The target was ferrous iron transport protein A from the Bacteroidota/Chlorobiota group, a small protein associated with bacterial iron uptake. Its binding site spanned several β-strands, their adjoining loops and neighbouring helices, and the binder was a nanobody (VHH) of 123 residues.

Target sequence: MEKRTLDNAKKGRYITILGLPQGMVKVQMIRLGISEGDRIFCLERLPGGTVVIQKNRQEIAMGYELARQILISEDL

Starting nanobody: QVQLVESGGGLVQAGGSLRLSCAASGRTSSIDIVGWFRQAPGKERESVAAIRLSTGTAHYADSVKGRFTISRDNSKNTVYLQMNSLKPEDTAVYYCAALPRDGDGYIYVKLYWGQGTQVTVSS

A model of the two together, with the target as the first chain:
């Protein structure tokens, strides 16, 4: 298992959330149904570091500044 | 609550230029990032360029750097993609996507997609 941040996730792969940043962002992600331990799909990447994830058919995008704070592991 | 309409596509010879437009309507004040994507027949959709509307900061895929320029006109709620030095490999349907900001963070809960505009580059 290789530790990385979400801004480095590869399009078309599943990842597991290992850590969320503290504060309001964490609360909002939990309200959207995303918590530590969740397996999610990396749907798209934009130039500049924005990452689009998908869970339960919901698309959620996170900009680079947030994505680089989210710890993930890639499925092997 | 946001609608996007792409325009400006067409047939062009290799080495030529096109300018694509992505016009937004609806609740456009919340849009923070606009991106351009493309999908060629039989290929996966790929990202091309993105711009943050508040700062004008732009980023590009390696395959288009130096040839494509993304820009904005906030007064018209429109984002442009100037495509120069076009190659047959640039042939694709081009889509814009808008990422509205949700709250104070960098979380964008719903992506809005346009319907696409065809760009065909002949050799």
């Amino acid at each position: 298992m290789e530790k990385r941040t979400l801004d480095n996730a590869k399009k078309g792969r599943y990842i597991t959330i290992l850590g969320l940043p503290q504060g309001m962002v964490k609360v909002q992600m939990i309200r959207l149904g995303i918590s530590e331990g969740d397996r999610i799909f990396c749907l798209e990447r934009l130039p500049g570091g924005t990452v689009v994830i998908q869970k339960n058919r919901q698309e959620i995008a996170m900009g680079y500044e947030l994505a680089r704070q989210i710890l993930i592991s890639e499925d092997l | 609550q946001v609608q996007l309409v792409e325009s400006g596509g067409g047939l062009v010879q290799a080495g030529g230029s096109l300018r694509l437009s992505c016009a937004a309507s609806g609740r456009t004040s919340s849009i923070d990032i606009v991106g351009w994507f493309r999908q060629a027949p039989g290929k996966e959709r790929e990202s091309v360029a993105a711009i943050r509307l508040s700062t004008g900061t732009a980023h590009y895929a390696d395959s288009v750097k130096g040839r494509f320029t993304i820009s904005r006109d906030n007064s018209k709620n429109t984002v442009y993609l100037q495509m120069n030095s076009l190659k047959p490999e640039d042939t694709a349907v081009y889509y814009c996507a808008a990422l509205p900001r949700d709250g104070d963070g960098y979380i964008y809960v719903k992506l809005y997609w346009g319907q696409g505009t065809q760009v065909t580059v002949s050799s």

All structures and outcomes were obtained by computation, not measured by experiment. Residues were numbered sequentially along each chain, not by an antibody scheme.

In the starting model, binder CDR3 residues Y106 and Y108 made backbone hydrogen bonds with target G63 and A61, while I107 and V109 faced the target helix bearing Q28, M29 and L32. Binder F37, R45 and S47 in the framework, with H59 in CDR2, covered the target segment from E44 to G48. Each trial was built on and compared with the best design so far, called the current lead.

## Trial 1: positions 50, 99 and 111

With A50→V in CDR2 and L99→T and L111→R in CDR3, the nanobody was predicted to bind worse, and the starting design was retained. Binder A50 had grazed target L46 and P47, L99 had rested on L46 and A61, and L111 on V52. The variant could not be placed reliably, so its contacts were unknown. Polar or charged replacements for the leucines may have suited this nonpolar surface poorly, but no substitution was isolated.

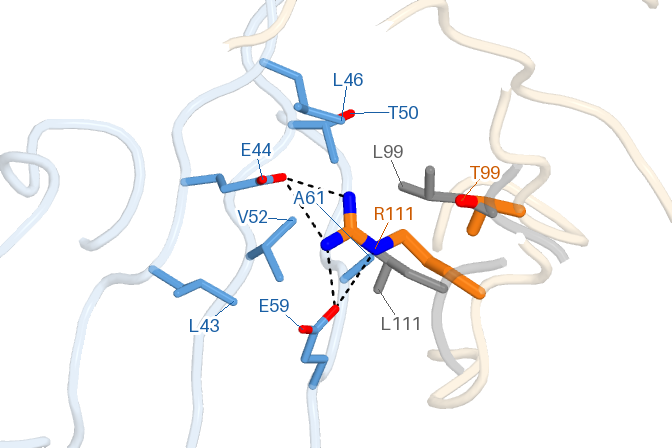
Binder L111→R and L99→T near target L46, V52, E59 and A61, with old side chains in gray, new ones in orange and target residues in blue. Here and below, any dashes link polar atoms that lie close in one sampled model; only those that persist from model to model count as bonds in the text.

## Trial 2: positions 102, 108 and 110

Swapping D102→N, Y108→R and K110→R into CDR3 gave a binder expected to perform much like the current lead, and none was kept. Binder N102 brushed target M62 and G63, whereas D102 had lacked a stable partner, and position 110 remained marginal to target E59. Binder R108 preserved the backbone bond to target A61 but lost the packing there, and Y106 lost its bond to target G63. The contacts did not explain why these losses were tolerated.

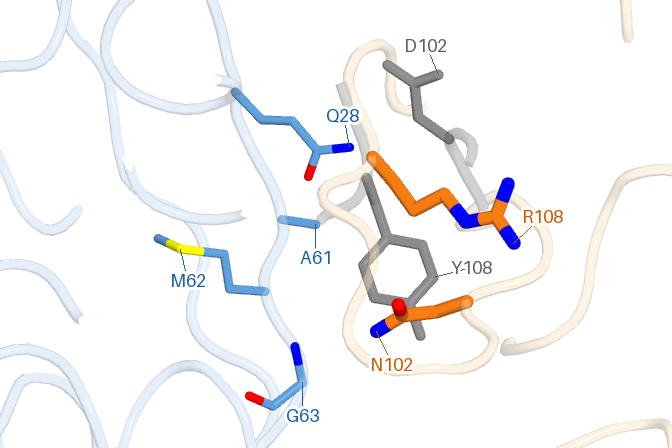
Binder Y108→R and D102→N with target Q28, A61, M62 and G63.

## Trial 3: position 107

Following I107→Y in CDR3, the modelled complex showed impaired binding, and isoleucine was retained. It had nestled against target helix residues Q28, M29 and L66, whereas the variant yielded no dependable bound arrangement. A rigid aromatic ring may have been too bulky for that space.

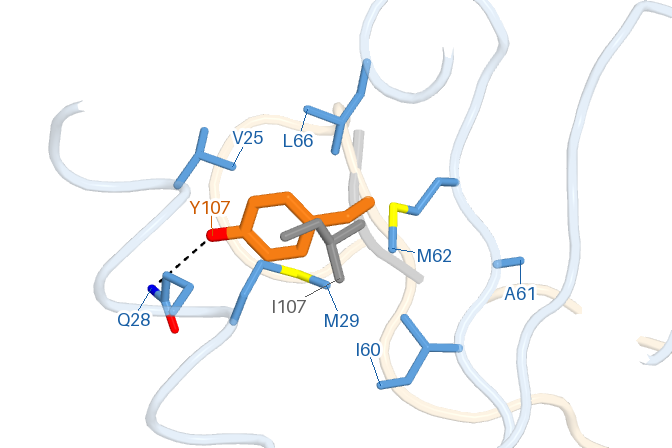
Binder I107→Y among target Q28, M29, I60, M62 and L66.

## Trial 4: position 102

Carrying D102→Y in CDR3, the nanobody was predicted to bind the target far more readily and became the current lead. Aspartate had made no lasting contact, but tyrosine lay against target Q28 and L32. Its large ring probably helped by covering the leucine and the nonpolar part of the glutamine on this helix. Elsewhere, binder V109 gained contact with target I60, and binder L99 lost contact with target L46.

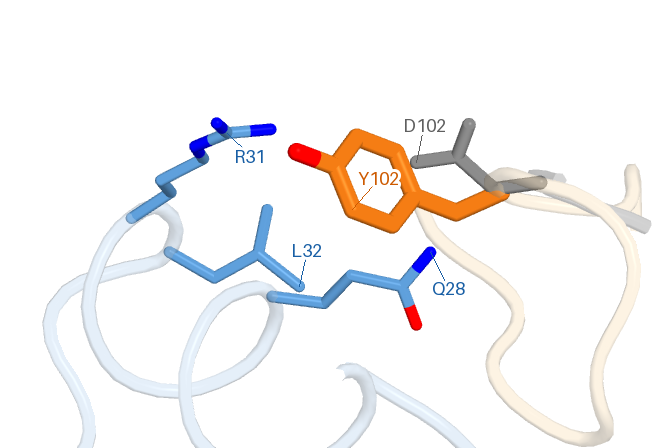
Binder D102→Y beside target Q28, R31 and L32.

## Trial 5: position 102

After Y102→K, the nanobody was expected to bind far more loosely, so tyrosine stayed. The packing against target Q28 and L32 disappeared, and lysine found no consistent partner. A flexible, charged chain was probably a poor substitute for a broad ring on this helix surface.

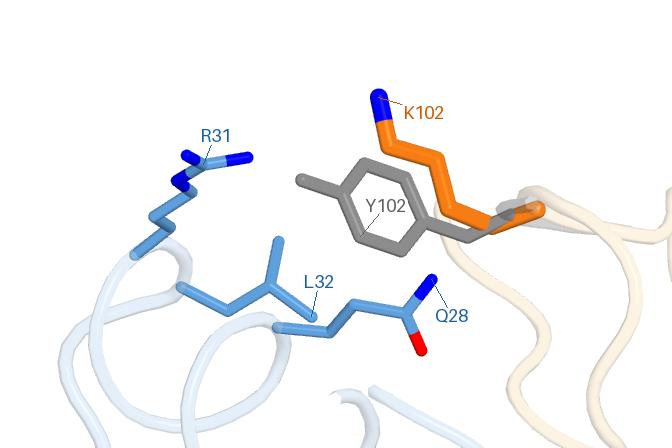
Binder Y102→K beside target Q28, R31 and L32.

## Trial 6: position 59

With H59→Y in CDR2, computed affinity held about steady, and the substitution was not adopted. Both histidine and tyrosine leaned on target loop residues P47 and G48. Either ring appeared sufficient to cover this small patch, and the larger one reached no additional partner.

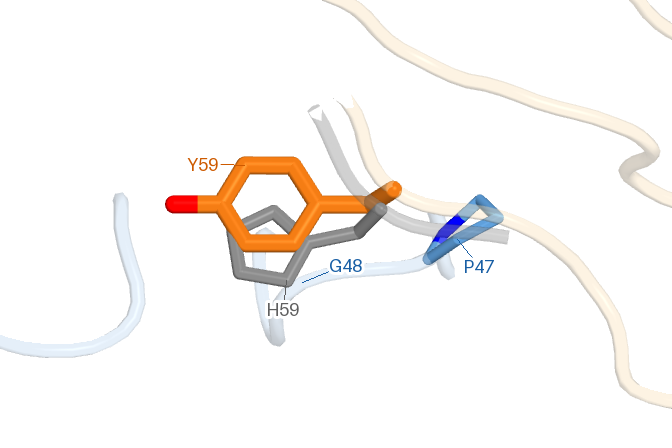
Binder H59→Y next to target P47 and G48.

## Trial 7: position 35

As for G35→A in CDR1, the nanobody was predicted to bind about as well as before, and glycine was retained. Alanine turned a glancing contact with target L46 into closer packing. Binder S47 also gained contact with that leucine, while binder A50 lost it, suggesting that packing was redistributed with little net benefit.

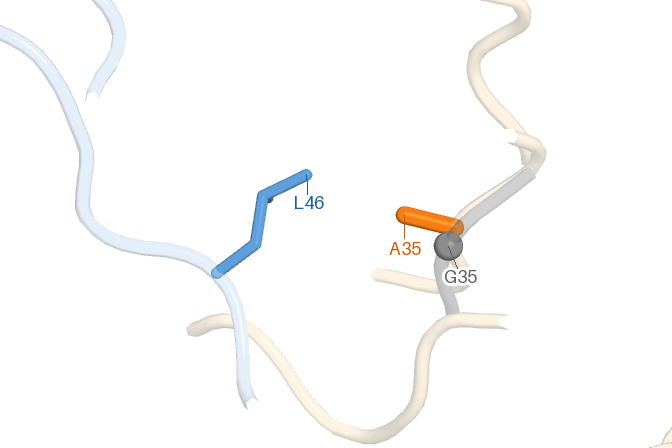
Binder G35→A next to target L46.

## Trial 8: positions 34, 109 and 111

Introducing V34→T in CDR1 with V109→T and L111→V in CDR3 produced a weaker predicted binder, which was set aside. Position 34 had no stable target contact in either form. Binder T109 kept target L32 but lost I60, and binder V111 kept target E59 but lost V52, although binder R45 gained packing against target E44. Reduced nonpolar contact was one possible cause, but an effect of T34 within the nanobody could not be excluded.

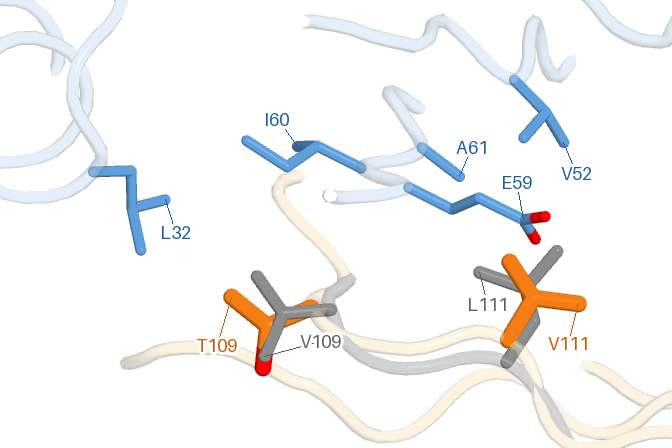
Binder V109→T and L111→V with target L32, V52, E59 and I60.

## Trial 9: position 102

Following Y102→L, the complex showed poorer computed binding, and the current lead stood. Where tyrosine had covered target Q28 and L32, leucine only skimmed L32. Hydrophobicity alone therefore seemed insufficient, probably because the shorter, branched side chain lacked the reach and flat face of the ring.

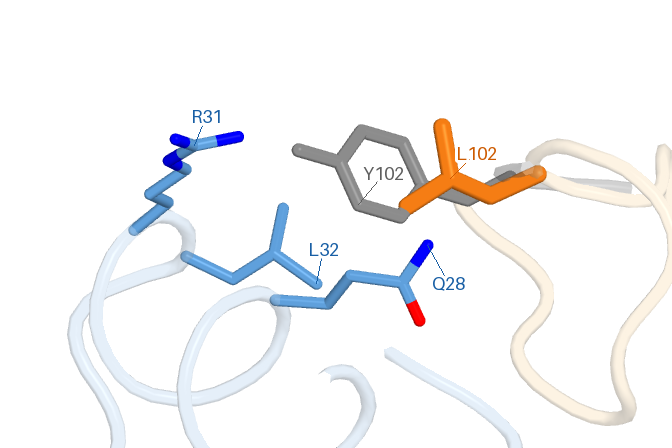
Binder Y102→L beside target Q28, R31 and L32.

## Trial 10: positions 35, 102 and 111

Bearing G35→F, Y102→M and L111→V, the nanobody was predicted to engage the target far less readily and was not carried forward. Binder F35 pressed against target L46, but M102 lost the tyrosine's helix contacts, and V111 only grazed target V52 and E59. Although binder W113 gained contact with target E59, binder S47 lost its hydrogen bond to the target R45 backbone and its contact with P47, and binder A50 parted from target L46. Both the missing tyrosine and crowding by F35 may have contributed.

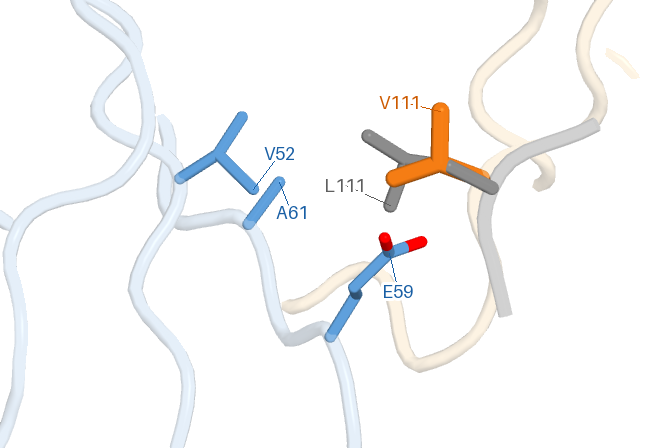
Binder L111→V with target V52, E59 and A61.

## Trial 11: positions 102, 107 and 111

After Y102→E, I107→M and L111→I, modelled binding was far looser, and all three were discarded. Binder M107 kept target Q28, M29 and L66 and added L32, I60 and M62, while I111 kept target V52 and exchanged E59 for A61. Binder R45 also gained packing against target E44. However, E102 had no steady partner, and binder V109 lost target I60. The wider contacts of methionine apparently did not offset the other changes, among which removal of the tyrosine was a likely cost.

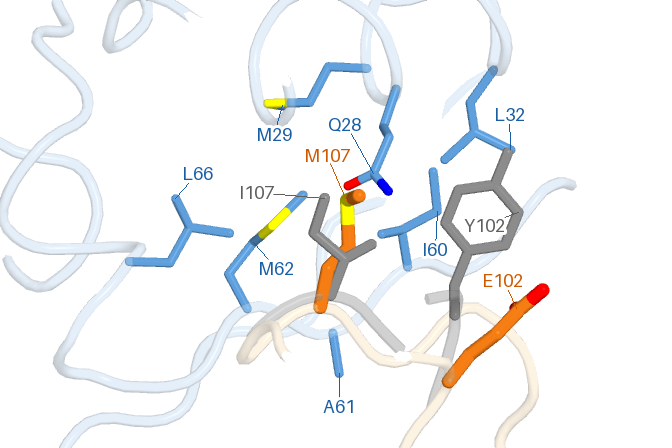
Binder I107→M and Y102→E with target Q28, M29, L32, I60, M62 and L66.

## Trial 12: position 102

As a result of Y102→A, predicted affinity fell sharply, and tyrosine was again retained. Alanine did not maintain contact with target Q28 or L32. Because it introduced neither charge nor bulk, the result suggested that tyrosine had contributed through its own interactions, beyond simply removing the original aspartate.

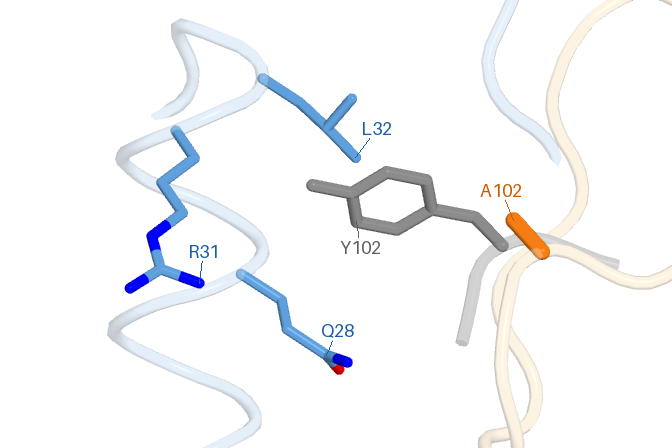
Binder Y102→A beside target Q28, R31 and L32.

## Trial 13: positions 107, 108 and 111

With I107→E, Y108→N and L111→F in CDR3, the nanobody was expected to bind far worse, and the current lead was unchanged. Binder I107 had contacted target Q28, M29 and L66, Y108 had paired with A61, and L111 had touched V52 and E59. No trustworthy placement emerged for the variant. Putting a carboxylate in the largely nonpolar surroundings of position 107 was a plausible penalty, though it could not be separated from the other substitutions.

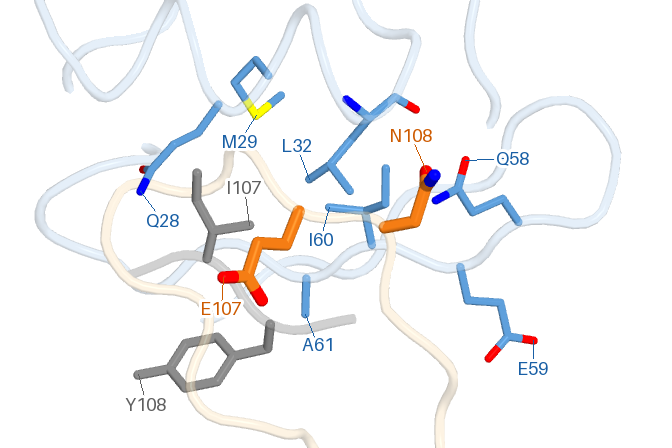
Binder I107→E and Y108→N, overlaid on the earlier design's pose, with target Q28, M29, L32, I60 and A61.

## Trial 14: positions 99, 102 and 106

Swapping in L99→Y, Y102→P and Y106→F gave a much weaker binder in the model, and it was dropped. The pose shifted: position 99 moved from target A61 to L46, and position 102 left the helix for target A61, M62 and G63. Binder Y106 had bonded to target G63 and touched E65, whereas F106 settled among target Q28, M29, L32, I60, M62 and L66.

Binder I107 gave up target Q28 and M29, Y108 met target L32, and new backbone bonds joined binder I107 to target A61 and binder V109 to target E59. This pattern suggested that CDR3 had slipped along the target strand into a less favorable register.

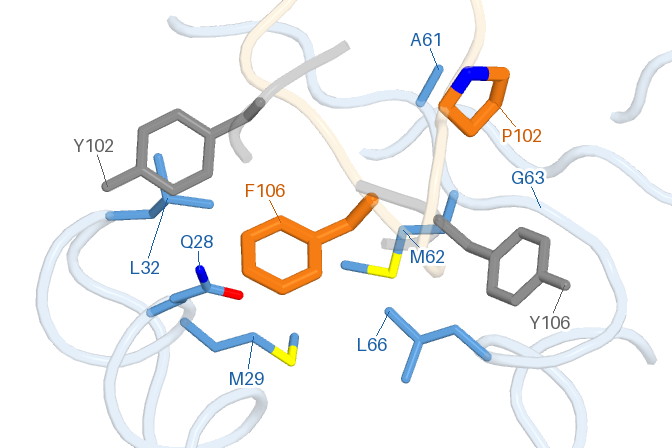
Binder Y106→F and Y102→P with target Q28, M29, L32, A61, M62, G63 and L66.

## Trial 15: position 33

Following I33→N in CDR1, the complex showed severely impaired predicted binding, so isoleucine stayed. Both residues made only slight contact with target L46 and T50, and the one loss elsewhere was between binder V109 and target I60. These contacts did not account for so large an effect. The isoleucine may have helped support the shape of the binding loops.

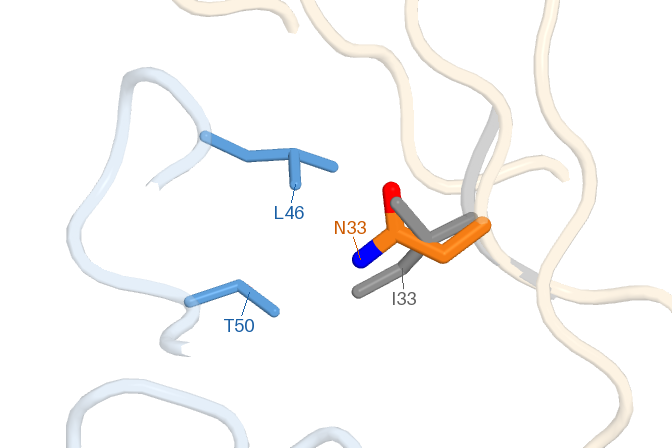
Binder I33→N near target L46 and T50.

## Trial 16: position 108

Carrying Y108→F, the nanobody was computed to bind less readily, and the substitution was not kept. Phenylalanine preserved both the backbone bond and the packing with target A61, but binder L99 lost its contact with that alanine. Removing the hydroxyl may have altered local loop packing, although the earlier tolerance of arginine here, alongside other substitutions, argued against a strict need for tyrosine.

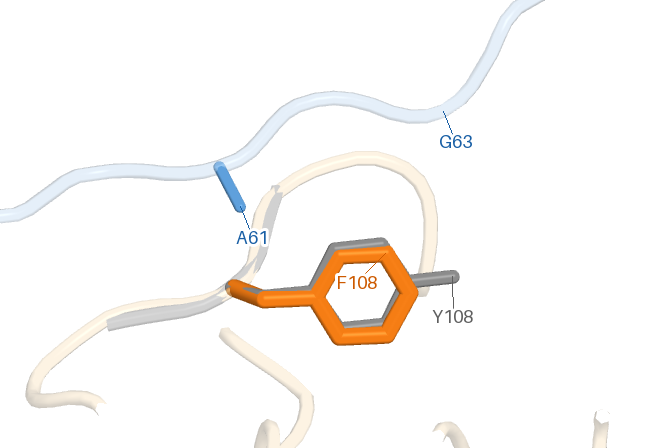
Binder Y108→F with target A61 and G63.

## Trial 17: positions 103, 106 and 109

After G103→Q, Y106→N and V109→M in CDR3, the nanobody was predicted to bind much more loosely and was set aside. Binder Q103 hydrogen-bonded to target Q28, which glycine had scarcely reached. N106 kept the backbone bond to target G63 while its packing moved from E65 to L66, and M109 kept target L32 but lost I60. Binder I33 also gained contact with target T50. The contacts offered no clear explanation, though replacing glycine might have strained the loop.

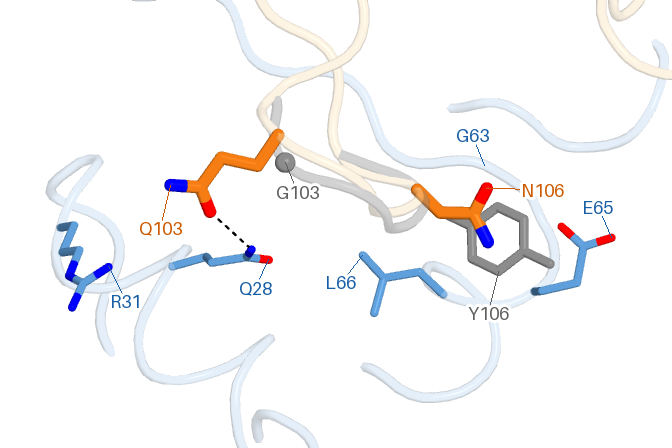
Binder Y106→N and G103→Q with target Q28, G63, E65 and L66.

## Trial 18: position 102

As a result of Y102→F, computed affinity decreased, and tyrosine remained. Phenylalanine lay against target Q28 and L32 just as tyrosine had. The penalty was smaller than with alanine or lysine, consistent with some benefit from a bulky nonpolar group. The hydroxyl appeared to matter too, although no hydrogen bond to the target was identified for it.

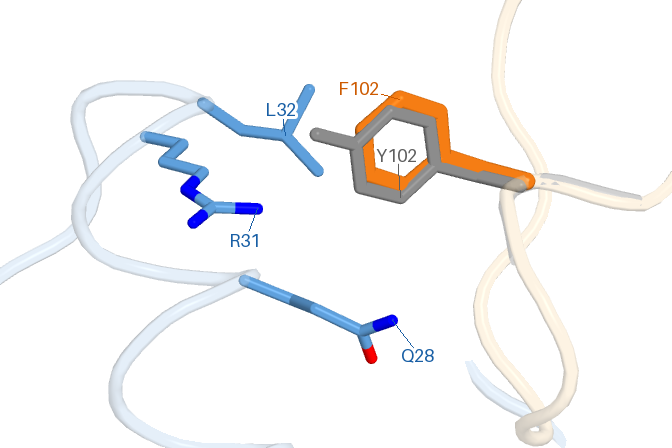
Binder Y102→F beside target Q28, R31 and L32.

## Trial 19: positions 106, 109 and 111

With Y106→D, V109→G and L111→V, the nanobody was predicted to bind better and became the current lead. Binder D106 kept the backbone bond to target G63, packed against that residue, and replaced the tyrosine's packing on target E65 with a hydrogen bond to its backbone. Aspartate often accepts such bonds near the start of a helix, which may have suited it here.

Binder G109 gave up close packing on target L32 and I60, and V111 kept target E59 but lost V52. Meanwhile, framework residues R45 and W113 gained packing against target E44, and W113 hydrogen-bonded to target E59. The smaller side chains may have let the framework settle closer, but no single substitution could be credited.

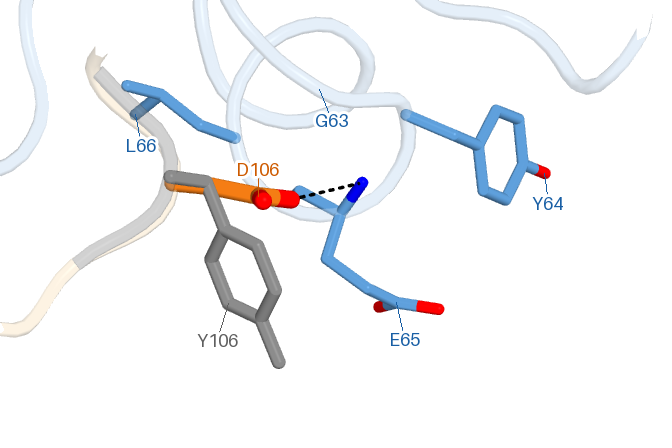
Binder Y106→D with target G63, Y64, E65 and L66.

## Final design and target preferences

The best design overall combined D102→Y, Y106→D, V109→G and L111→V. It was predicted to bind far better than the starting nanobody, with a confidently modelled interface.

Final nanobody: QVQLVESGGGLVQAGGSLRLSCAASGRTSSIDIVGWFRQAPGKERESVAAIRLSTGTAHYADSVKGRFTISRDNSKNTVYLQMNSLKPEDTAVYYCAALPRYGDGDIYGKVYWGQGTQVTVSS

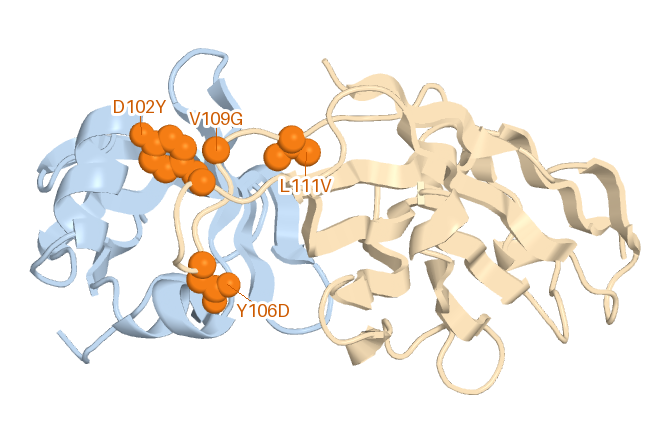
The whole final complex, with the target in pale blue, the binder in pale orange and side chains that differ from the start as orange spheres.

The predictions favored a CDR3 anchored by backbone bonds from binder positions 106 and 108 to target G63 and A61. The clearest side-chain preference was for tyrosine at binder position 102, against target Q28 and L32: phenylalanine and leucine fell short, and alanine, lysine and aspartate fell far short. Single substitutions also favored isoleucine over tyrosine at 107, facing target Q28, M29 and L66, tyrosine over phenylalanine at 108, and isoleucine over asparagine at 33. Aspartate at 106, glycine at 109 and valine at 111 were favored as a set.

A second patch joined binder F37, S47, A50 and H59 to the target segment from E44 to G48, supported by a salt bridge from binder R45 to target E44 and a hydrogen bond from binder W113 to target E59. Here the models accepted glycine or alanine at binder position 35 and histidine or tyrosine at 59. Overall, the predictions argued against removing Y102, making position 33 polar or placing a bulky ring at 107 and, less directly, against combinations that put charge on the nonpolar contacts or shifted the register of CDR3.